Shaping a minibinder against the FMN reductase RutF

The target is the FMN reductase (NADH) RutF from Methanomassiliicoccales, possibly a single domain of the full protein. Its sequence is: MIDRRALHELTYGMYIIGAAEGGADNGQVSNTLFQVASEPTLVSVCINKVNRTHGMIKRSGAFAVSVLSKTAPMSLINLFGFHHGFDVEKFKEIPHRSADNGAPMVLSHTLAYIEVSVMSSLDAVTHTIFLGQVTSAGMLQEGEPMTYEFYRTVLKGHTPVTAPTFRPQERPPEIKG

The site combines helical residues such as R4, H8, Y148 and K156, strands bearing Q28 to S30 and N48, and loops that include V50 and G81 to F86. All structures and outcomes here, including every statement about binding, come from computation rather than experiment.

We begin with a 77-residue minibinder as our baseline: GLLTEEELDEAFHDPEFDFLGADYDMNTREGIEAFNESPEMEQFANALGLTEEQKEQFKAFVLEEMEEFNAAVKAEQ

Predicted starting complex, target first:
Amino acid sequence: MIDRRALHELTYGMYIIGAAEGGADNGQVSNTLFQVASEPTLVSVCINKVNRTHGMIKRSGAFAVSVLSKTAPMSLINLFGFHHGFDVEKFKEIPHRSADNGAPMVLSHTLAYIEVSVMSSLDAVTHTIFLGQVTSAGMLQEGEPMTYEFYRTVLKGHTPVTAPTFRPQERPPEIKG
Amino acid sequence: GLLTEEELDEAFHDPEFDFLGADYDMNTREGIEAFNESPEMEQFANALGLTEEQKEQFKAFVLEEMEEFNAAVKAEQ
Repeated sequence: MIDRRALHELTYGMYIIGAAEGGADNGQVSNTLFQVASEPTLVSVCINKVNRTHGMIKRSGAFAVSVLSKTAPMSLINLFGFHHGFDVEKFKEIPHRSADNGAPMVLSHTLAYIEVSVMSSLDAVTHTIFLGQVTSAGMLQEGEPMTYEFYRTVLKGHTPVTAPTFRPQERPPEIKG
Repeated sequence: GLLTEEELDEAFHDPEFDFLGADYDMNTREGIEAFNESPEMEQFANALGLTEEQKEQFKAFVLEEMEEFNAAVKAEQ
């Protein structure tokens, strides 16, 4: 028996994963990026097989990570989190550049970039775990990283309306960097 | 029975559920409704062991929550 509340105690960051293929750029929000090793520097990312970004990473063997700042607005998260599978050029309206590996990086509301060359992958049934070597990484802006917990409880937070004694959600004051 | 509000909220904020609607236009009611009838939604609901009644309850909750999120995004702009 799996109590899913235990799984909700896991902690995640918030990232934009960029990929490029055949002159097309795409990006998606992901919270499943993790550093696996330091020597050599290895990271992994878990991407749903149905996502356009999945196929692009699989065929190109490369991706870029943009580490989100807590200052990222909901509109940026919406653009990369809820606007997939269509002809909208997500990067056209925001500061960005191509990594040396060709993958796009977001330059607004991001603390750092990480360029990754895929080494191998593991089939995780509905997802693929891509293991890659970091080929370049650097700092962009000072600030505090956005965590999935911050996104879920502060930006997206919602008080259940059916509880008789429940008040509308009052968010804690944000910690400014 | 039906899901509690706490159970609905926990499912909606499940990391596996978040951004699951990647191939749908979640900025429109029509897109959210298409996602609610998607294989992705069915797979997630089955993984939670939801009854058909609980699935309909959860889908209605998702529609309400996404419309609130979209309104908040608009207010930000």

Each variant is compared with the baseline and replaces it only if it does better. Substitutions always refer to the binder.

The first variant makes L20->M and A22->S in a loop, and E40->H in helix 3. The old residues only graze the target, near N48, H84 and V50 respectively. Predicted affinity rises, and this becomes the baseline. Binder S22 forms a backbone hydrogen bond with target G81, while binder H40 rests on V50 and hydrogen-bonds to N51. Either may help anchor the binder, but their effects cannot be separated.

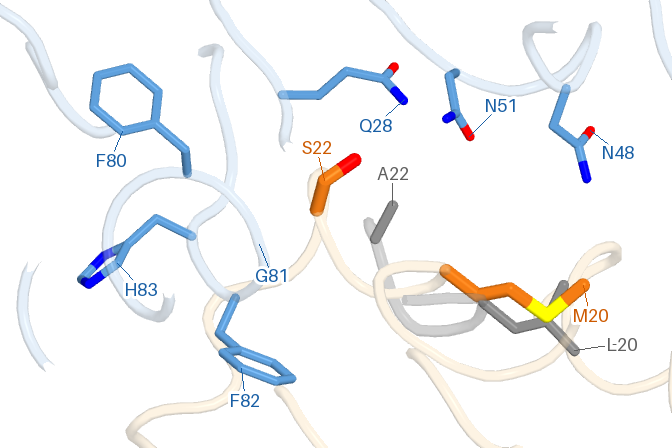
A22->S and L20->M near target N48, G81 and F82, with old side chains gray, new ones orange and target residues blue. These views use one predicted model apiece and draw its polar contacts as dashes; the text counts only contacts that most of the models share.

Next come D25->S, S38->T and L48->R. Binder D25 brushes the target's F82 loop, S38 has no stable contact, and L48 leans on target R4. This variant is expected to be a weaker binder and is dropped. The new arginine sits beside R4, and binder E16 loses its salt bridge to that residue. Charge repulsion is one possibility, though the substitutions are not tested apart.

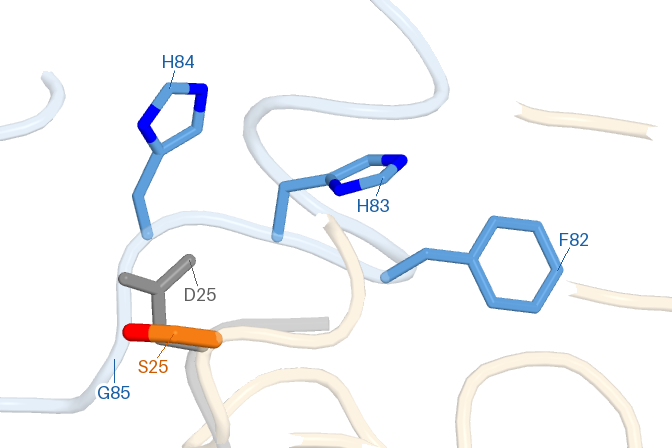
D25->S beside target F82, H83, H84 and G85.

Now take G21->R, E68->R and V73->F. Binder G21 lies lightly against target G81 to H83; in helix 4, E68 is free and V73 skims N78. Predicted affinity falls, so we keep the baseline. The arginine at 21 reaches target F82 and the phenylalanine reaches S75, but the binder shifts and gives up contacts with R4 and H8. Perhaps the loop has little room for a side chain at 21.

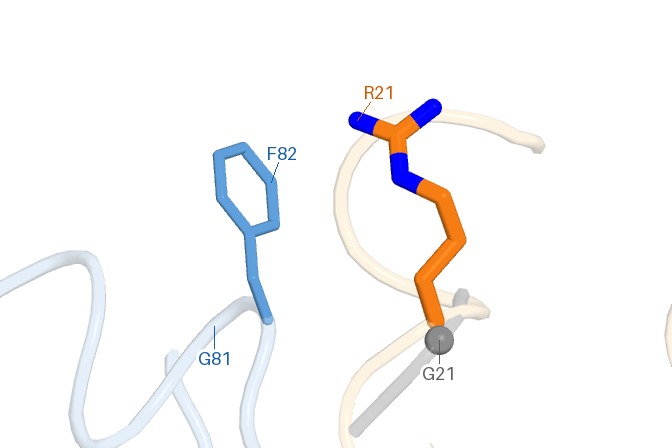
G21->R beside target G81 and F82.

The following variant pairs D14->H with E76->S. In helix 1, D14 forms a salt bridge with target R4 and a hydrogen bond with H8, whereas E76 has no lasting partner. By the model, it is less likely to bind, and we discard it. The histidine keeps neither interaction and the pose moves, suggesting that aspartate helps position this helix.

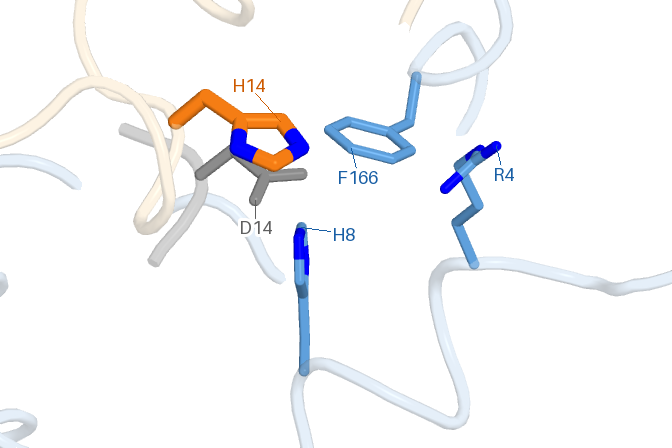
D14->H with target R4, H8 and F166.

Consider H13->Q, D23->V and Q43->K. Binder H13 touches target Y148, K156 and H158, D23 hydrogen-bonds to R52 and H84, and Q43 hydrogen-bonds to N48. Predicted affinity falls sharply, and the baseline stays. The model cannot place this binder reliably. Valine lacks the carboxylate that can accept backbone hydrogen bonds, but any of the substitutions could be responsible.

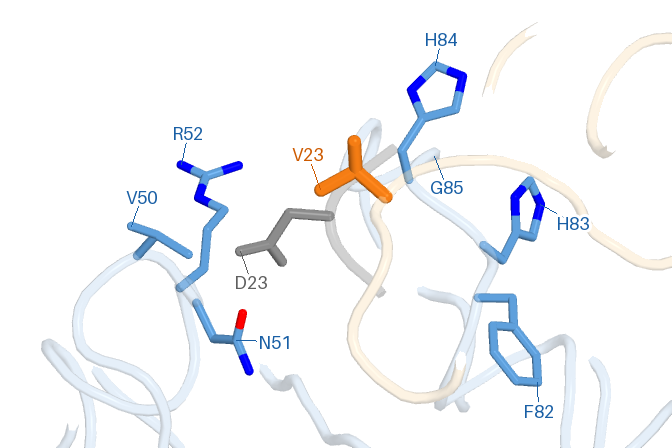
D23->V among target V50 to R52 and F82 to G85.

Another variant combines E10->D with D23->R. Binder E10 rests on target V161, and D23 again links R52 and H84. The result is expected to be a much weaker binder and is set aside. No dependable pose emerges. A long, positive side chain plausibly suits the neighborhood of target R52 poorly, although shortening E10 may also matter.

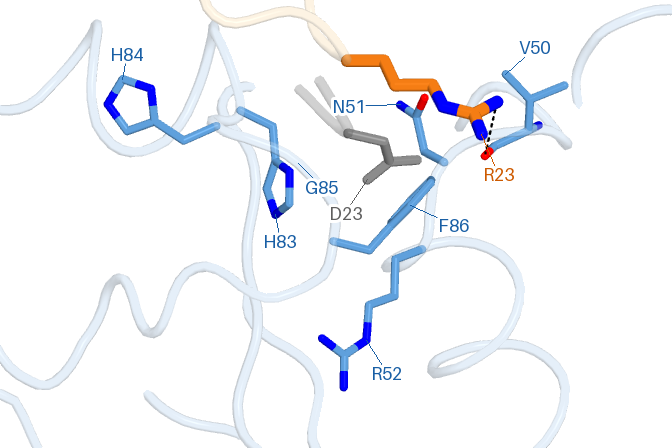
D23->R near target N51, R52, H84 and F86.

We turn to E16->A and Y24->R. Binder E16 pairs with target R4, and the backbone of Y24 hydrogen-bonds to H83 and H84. The model finds this variant less likely to bind, so neither is kept. The salt bridge disappears, the bond to H84 goes, and binder S22 lets go of G81 as the pose shifts. Losing either the acid or the aromatic ring could account for this.

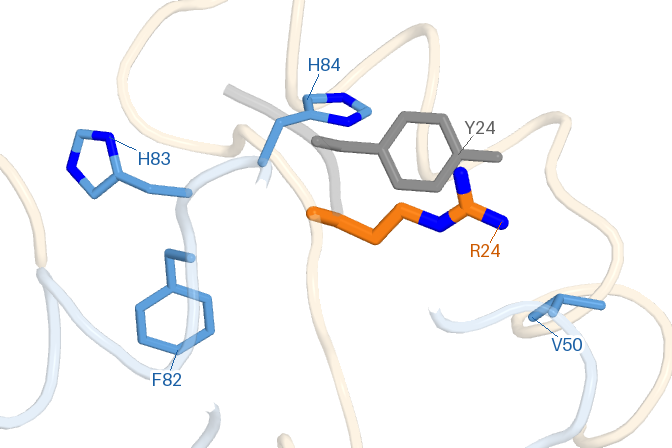
Y24->R with target V50, F82, H83 and H84.

Then we have F12->Q, D18->L and Y24->I. Binder F12 grazes target K156, D18 bonds to both Y148 and K156, and Y24 holds the loop through its backbone. Predicted affinity falls, leaving the baseline in place. Leucine nestles against target F82, Y148 and Y151, but the aspartate's bonds are gone and isoleucine loses the backbone bonds at 24. The added packing apparently does not compensate.

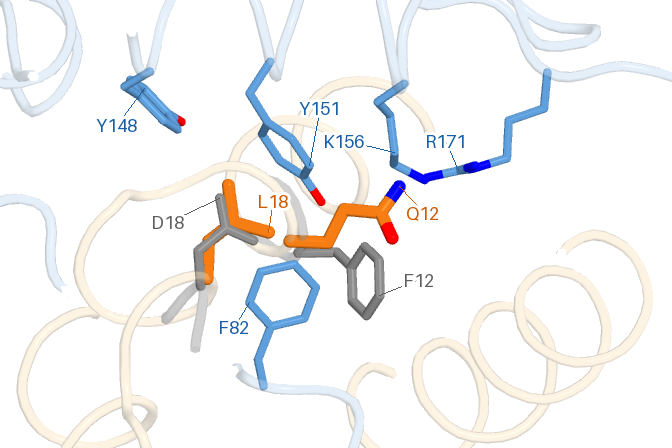
D18->L and F12->Q near target F82, Y148, Y151 and K156.

The next pair is P15->M and L48->R. Binder P15, in helix 1, sits against target H8 and Y148, and L48 against R4. Predicted affinity rises greatly, and both substitutions enter the baseline. Methionine has no steady contact, and arginine still faces a like charge, so local contacts do not explain the gain. Instead the binder settles differently: H13 hydrogen-bonds to target H8, E16 moves to Y151 and K156, and M20 lies on S30 and Y148. Since L48->R also appeared in a losing variant, P15->M is the likelier cause, perhaps because removing proline frees the backbone to rearrange.

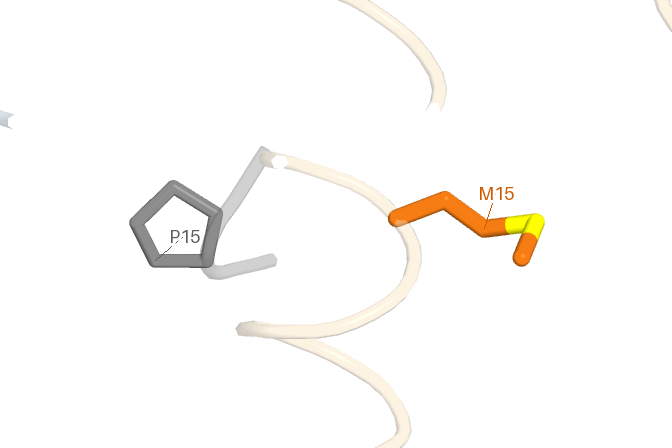
P15->M, with the old binder laid onto the new pose and no target residue near enough to draw.

From here we try D14->E, D23->V and H40->F. Binder D14 bonds to target R4 and H8, D23 to the backbones of R52 and F86, and H40 touches V50. This is expected to be a far weaker binder and is not retained. Glutamate keeps the salt bridge and phenylalanine keeps V50, but the bond to H8 and both of D23's bonds vanish as the pose shifts. Suspicion again falls on losing D23.

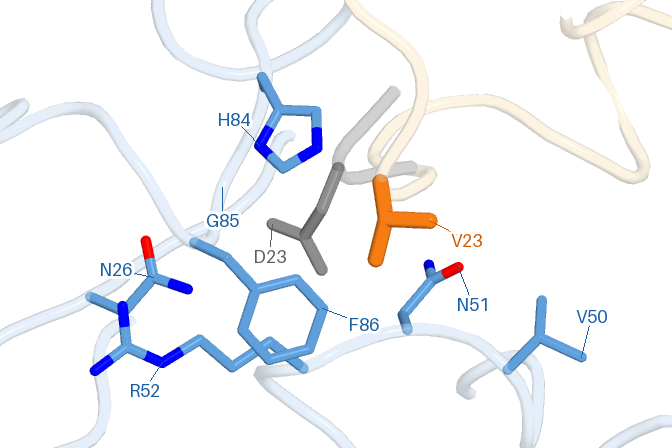
D23->V near target R52, H84, G85 and F86.

Within helix 1 come D9->Y, A11->P and E16->K. Binder D9 and A11 have no steady partners, while E16 touches target F82, hydrogen-bonds to Y151 and forms a salt bridge with K156. Predicted affinity drops steeply, and we return to the baseline. Lysine loses both bonds and puts positive charge beside K156. That probably hurts, and the proline may also disturb the helix.

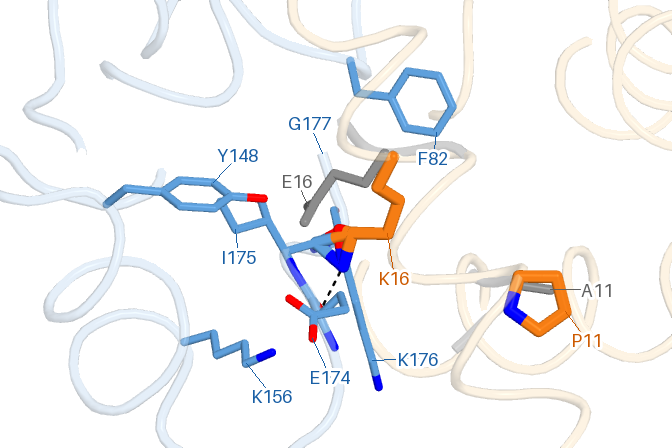
E16->K and A11->P with target F82, Y148 and K156.

Now we combine E10->K, D23->G and H40->D. Binder E10 skims target R4, R5 and H8, D23 grips R52 and F86, and H40 lies on V50. By the model, binding becomes much less likely, so the variant is dropped. Lysine approaches the like-charged R5, glycine loses the grip, and aspartate hardly reaches V50. Each could contribute.

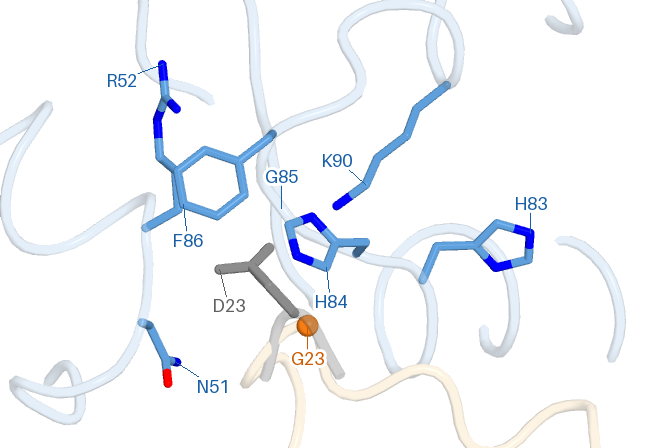
D23->G near target R52, F86 and K90.

E10->K also appears with E16->Q and S22->P. Binder E10 is near target R4, E16 bonds to Y151 and K156, and S22 lightly touches the F82 loop. Here too predicted affinity falls a long way, and nothing carries forward. Lysine meets target H8 and proline meets F82 and H84, but glutamine retains only the F82 contact. As it resembles glutamate in shape, the missing charge may be what counts.

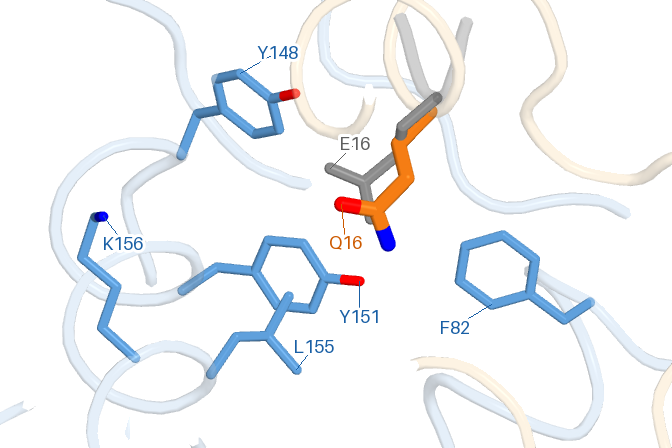
E16->Q with target F82, Y151 and K156.

In helix 4 we test E64->P and N70->E. Binder E64 makes no stable contact, and N70 hydrogen-bonds to target H83. A weaker binder is expected, so the baseline holds. Neither new residue engages the target, and binder M26 also leaves H83. The cost may lie there, or in a proline straining the helix.

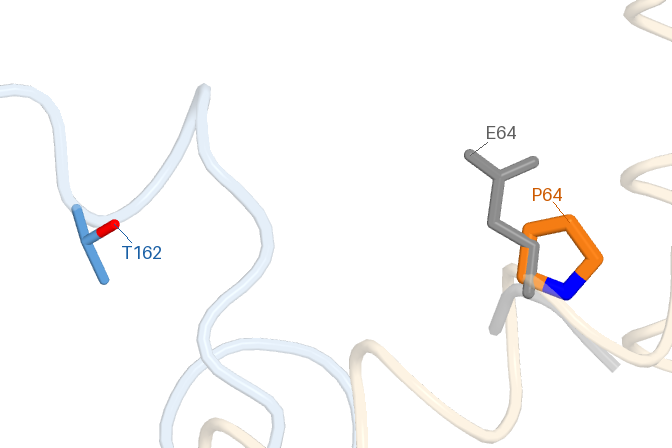
E64->P with target T162.

Next are D25->L, E65->M and E68->K. Binder D25 rests on target G85, E65 just reaches K176, and E68 is unengaged. Predicted affinity falls, and these are left behind. Leucine still touches G85, yet binder N27 loses hydrogen bonds to N78 and H83. The effect may be indirect, through the loop's shape or the loss of negative charge.

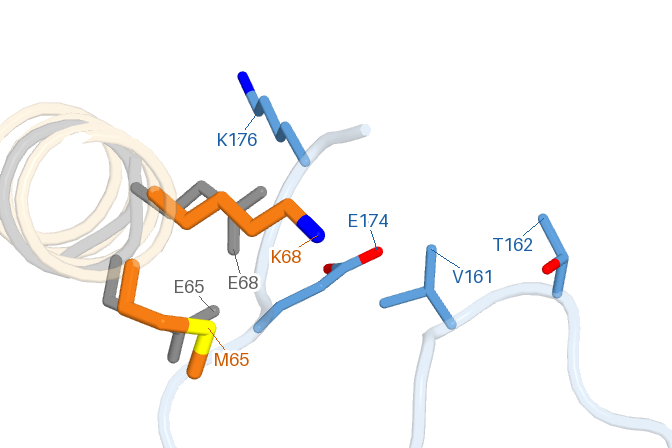
E68->K and E65->M near target V161, T162, E174 and K176.

Consider Y24->F, A47->W and E67->L. Binder Y24 now only brushes target F82 to G85, while A47 in helix 3 and E67 in helix 4 have no steady contacts. The variant is expected to be a stronger binder and becomes the baseline. Phenylalanine packs against target V50 and F82, tryptophan reaches V125, and leucine stays clear. Added nonpolar contact plausibly outweighs the loss of binder D14's salt bridge to R4, though neither aromatic is tested alone.

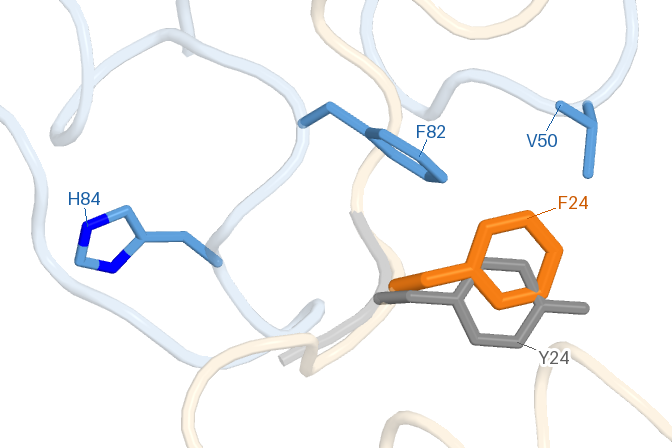
Y24->F with target V50, F82 and H84.

Then take E10->Q and G21->N. Binder E10 lies on target R4, and G21 sits close to Q28, V29, N51 and F80 to F82. The model makes binding far less likely and offers no reliable pose, so the baseline stands. Asparagine may crowd a spot that suits glycine, although removing E10's charge could contribute.

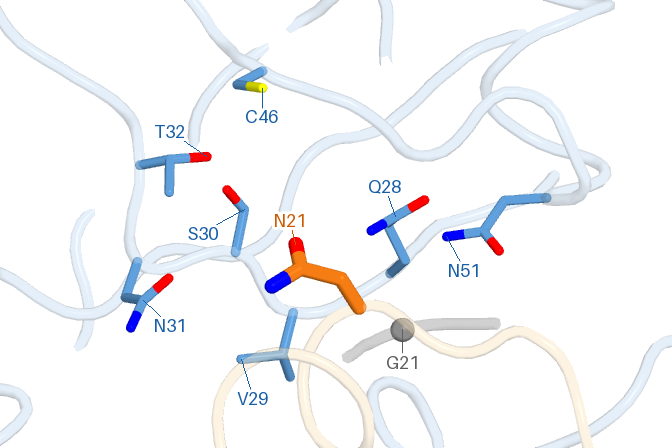
G21->N among target Q28 to T32, C46 and N51.

The best design overall carries L20->M, A22->S, E40->H, P15->M, L48->R, Y24->F, A47->W and E67->L. It is predicted to bind far better than the start, with a confidently modelled interface. Its sequence is: GLLTEEELDEAFHDMEFDFMGSDFDMNTREGIEAFNESPHMEQFANWRGLTEEQKEQFKAFVLEEMLEFNAAVKAEQ

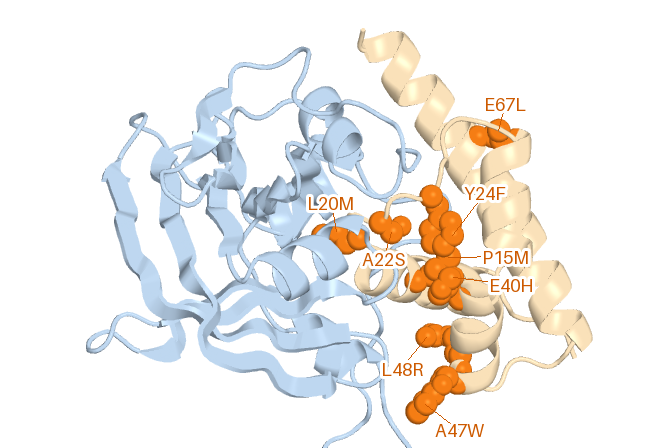
The final complex, with the target pale blue, the binder pale orange and side chains that differ from the start as orange spheres.

So what does this target want? The predictions favor an interface carried by the end of binder helix 1 and the following loop, with nonpolar side chains at its center. Binder F17 covers target Y12, T32 and Y148, M20 lies along V29 to N31, and F19 and F24 meet V50 and F82, with H40 on V50 and W47 on V125 alongside. F17 and F19 were never varied, so their case rests on contacts alone.

Around that center, the predictions favor acids: binder D23 toward target R52, F86 and K90, E16 toward Y151 and K156, D14 toward H8, and E10 near R4. They also favor glycine at 21 and methionine over proline at 15. They argue against replacing those acids, adding a side chain at 21, or introducing proline into the helices. Because substitutions always came in groups, each preference remains an inference.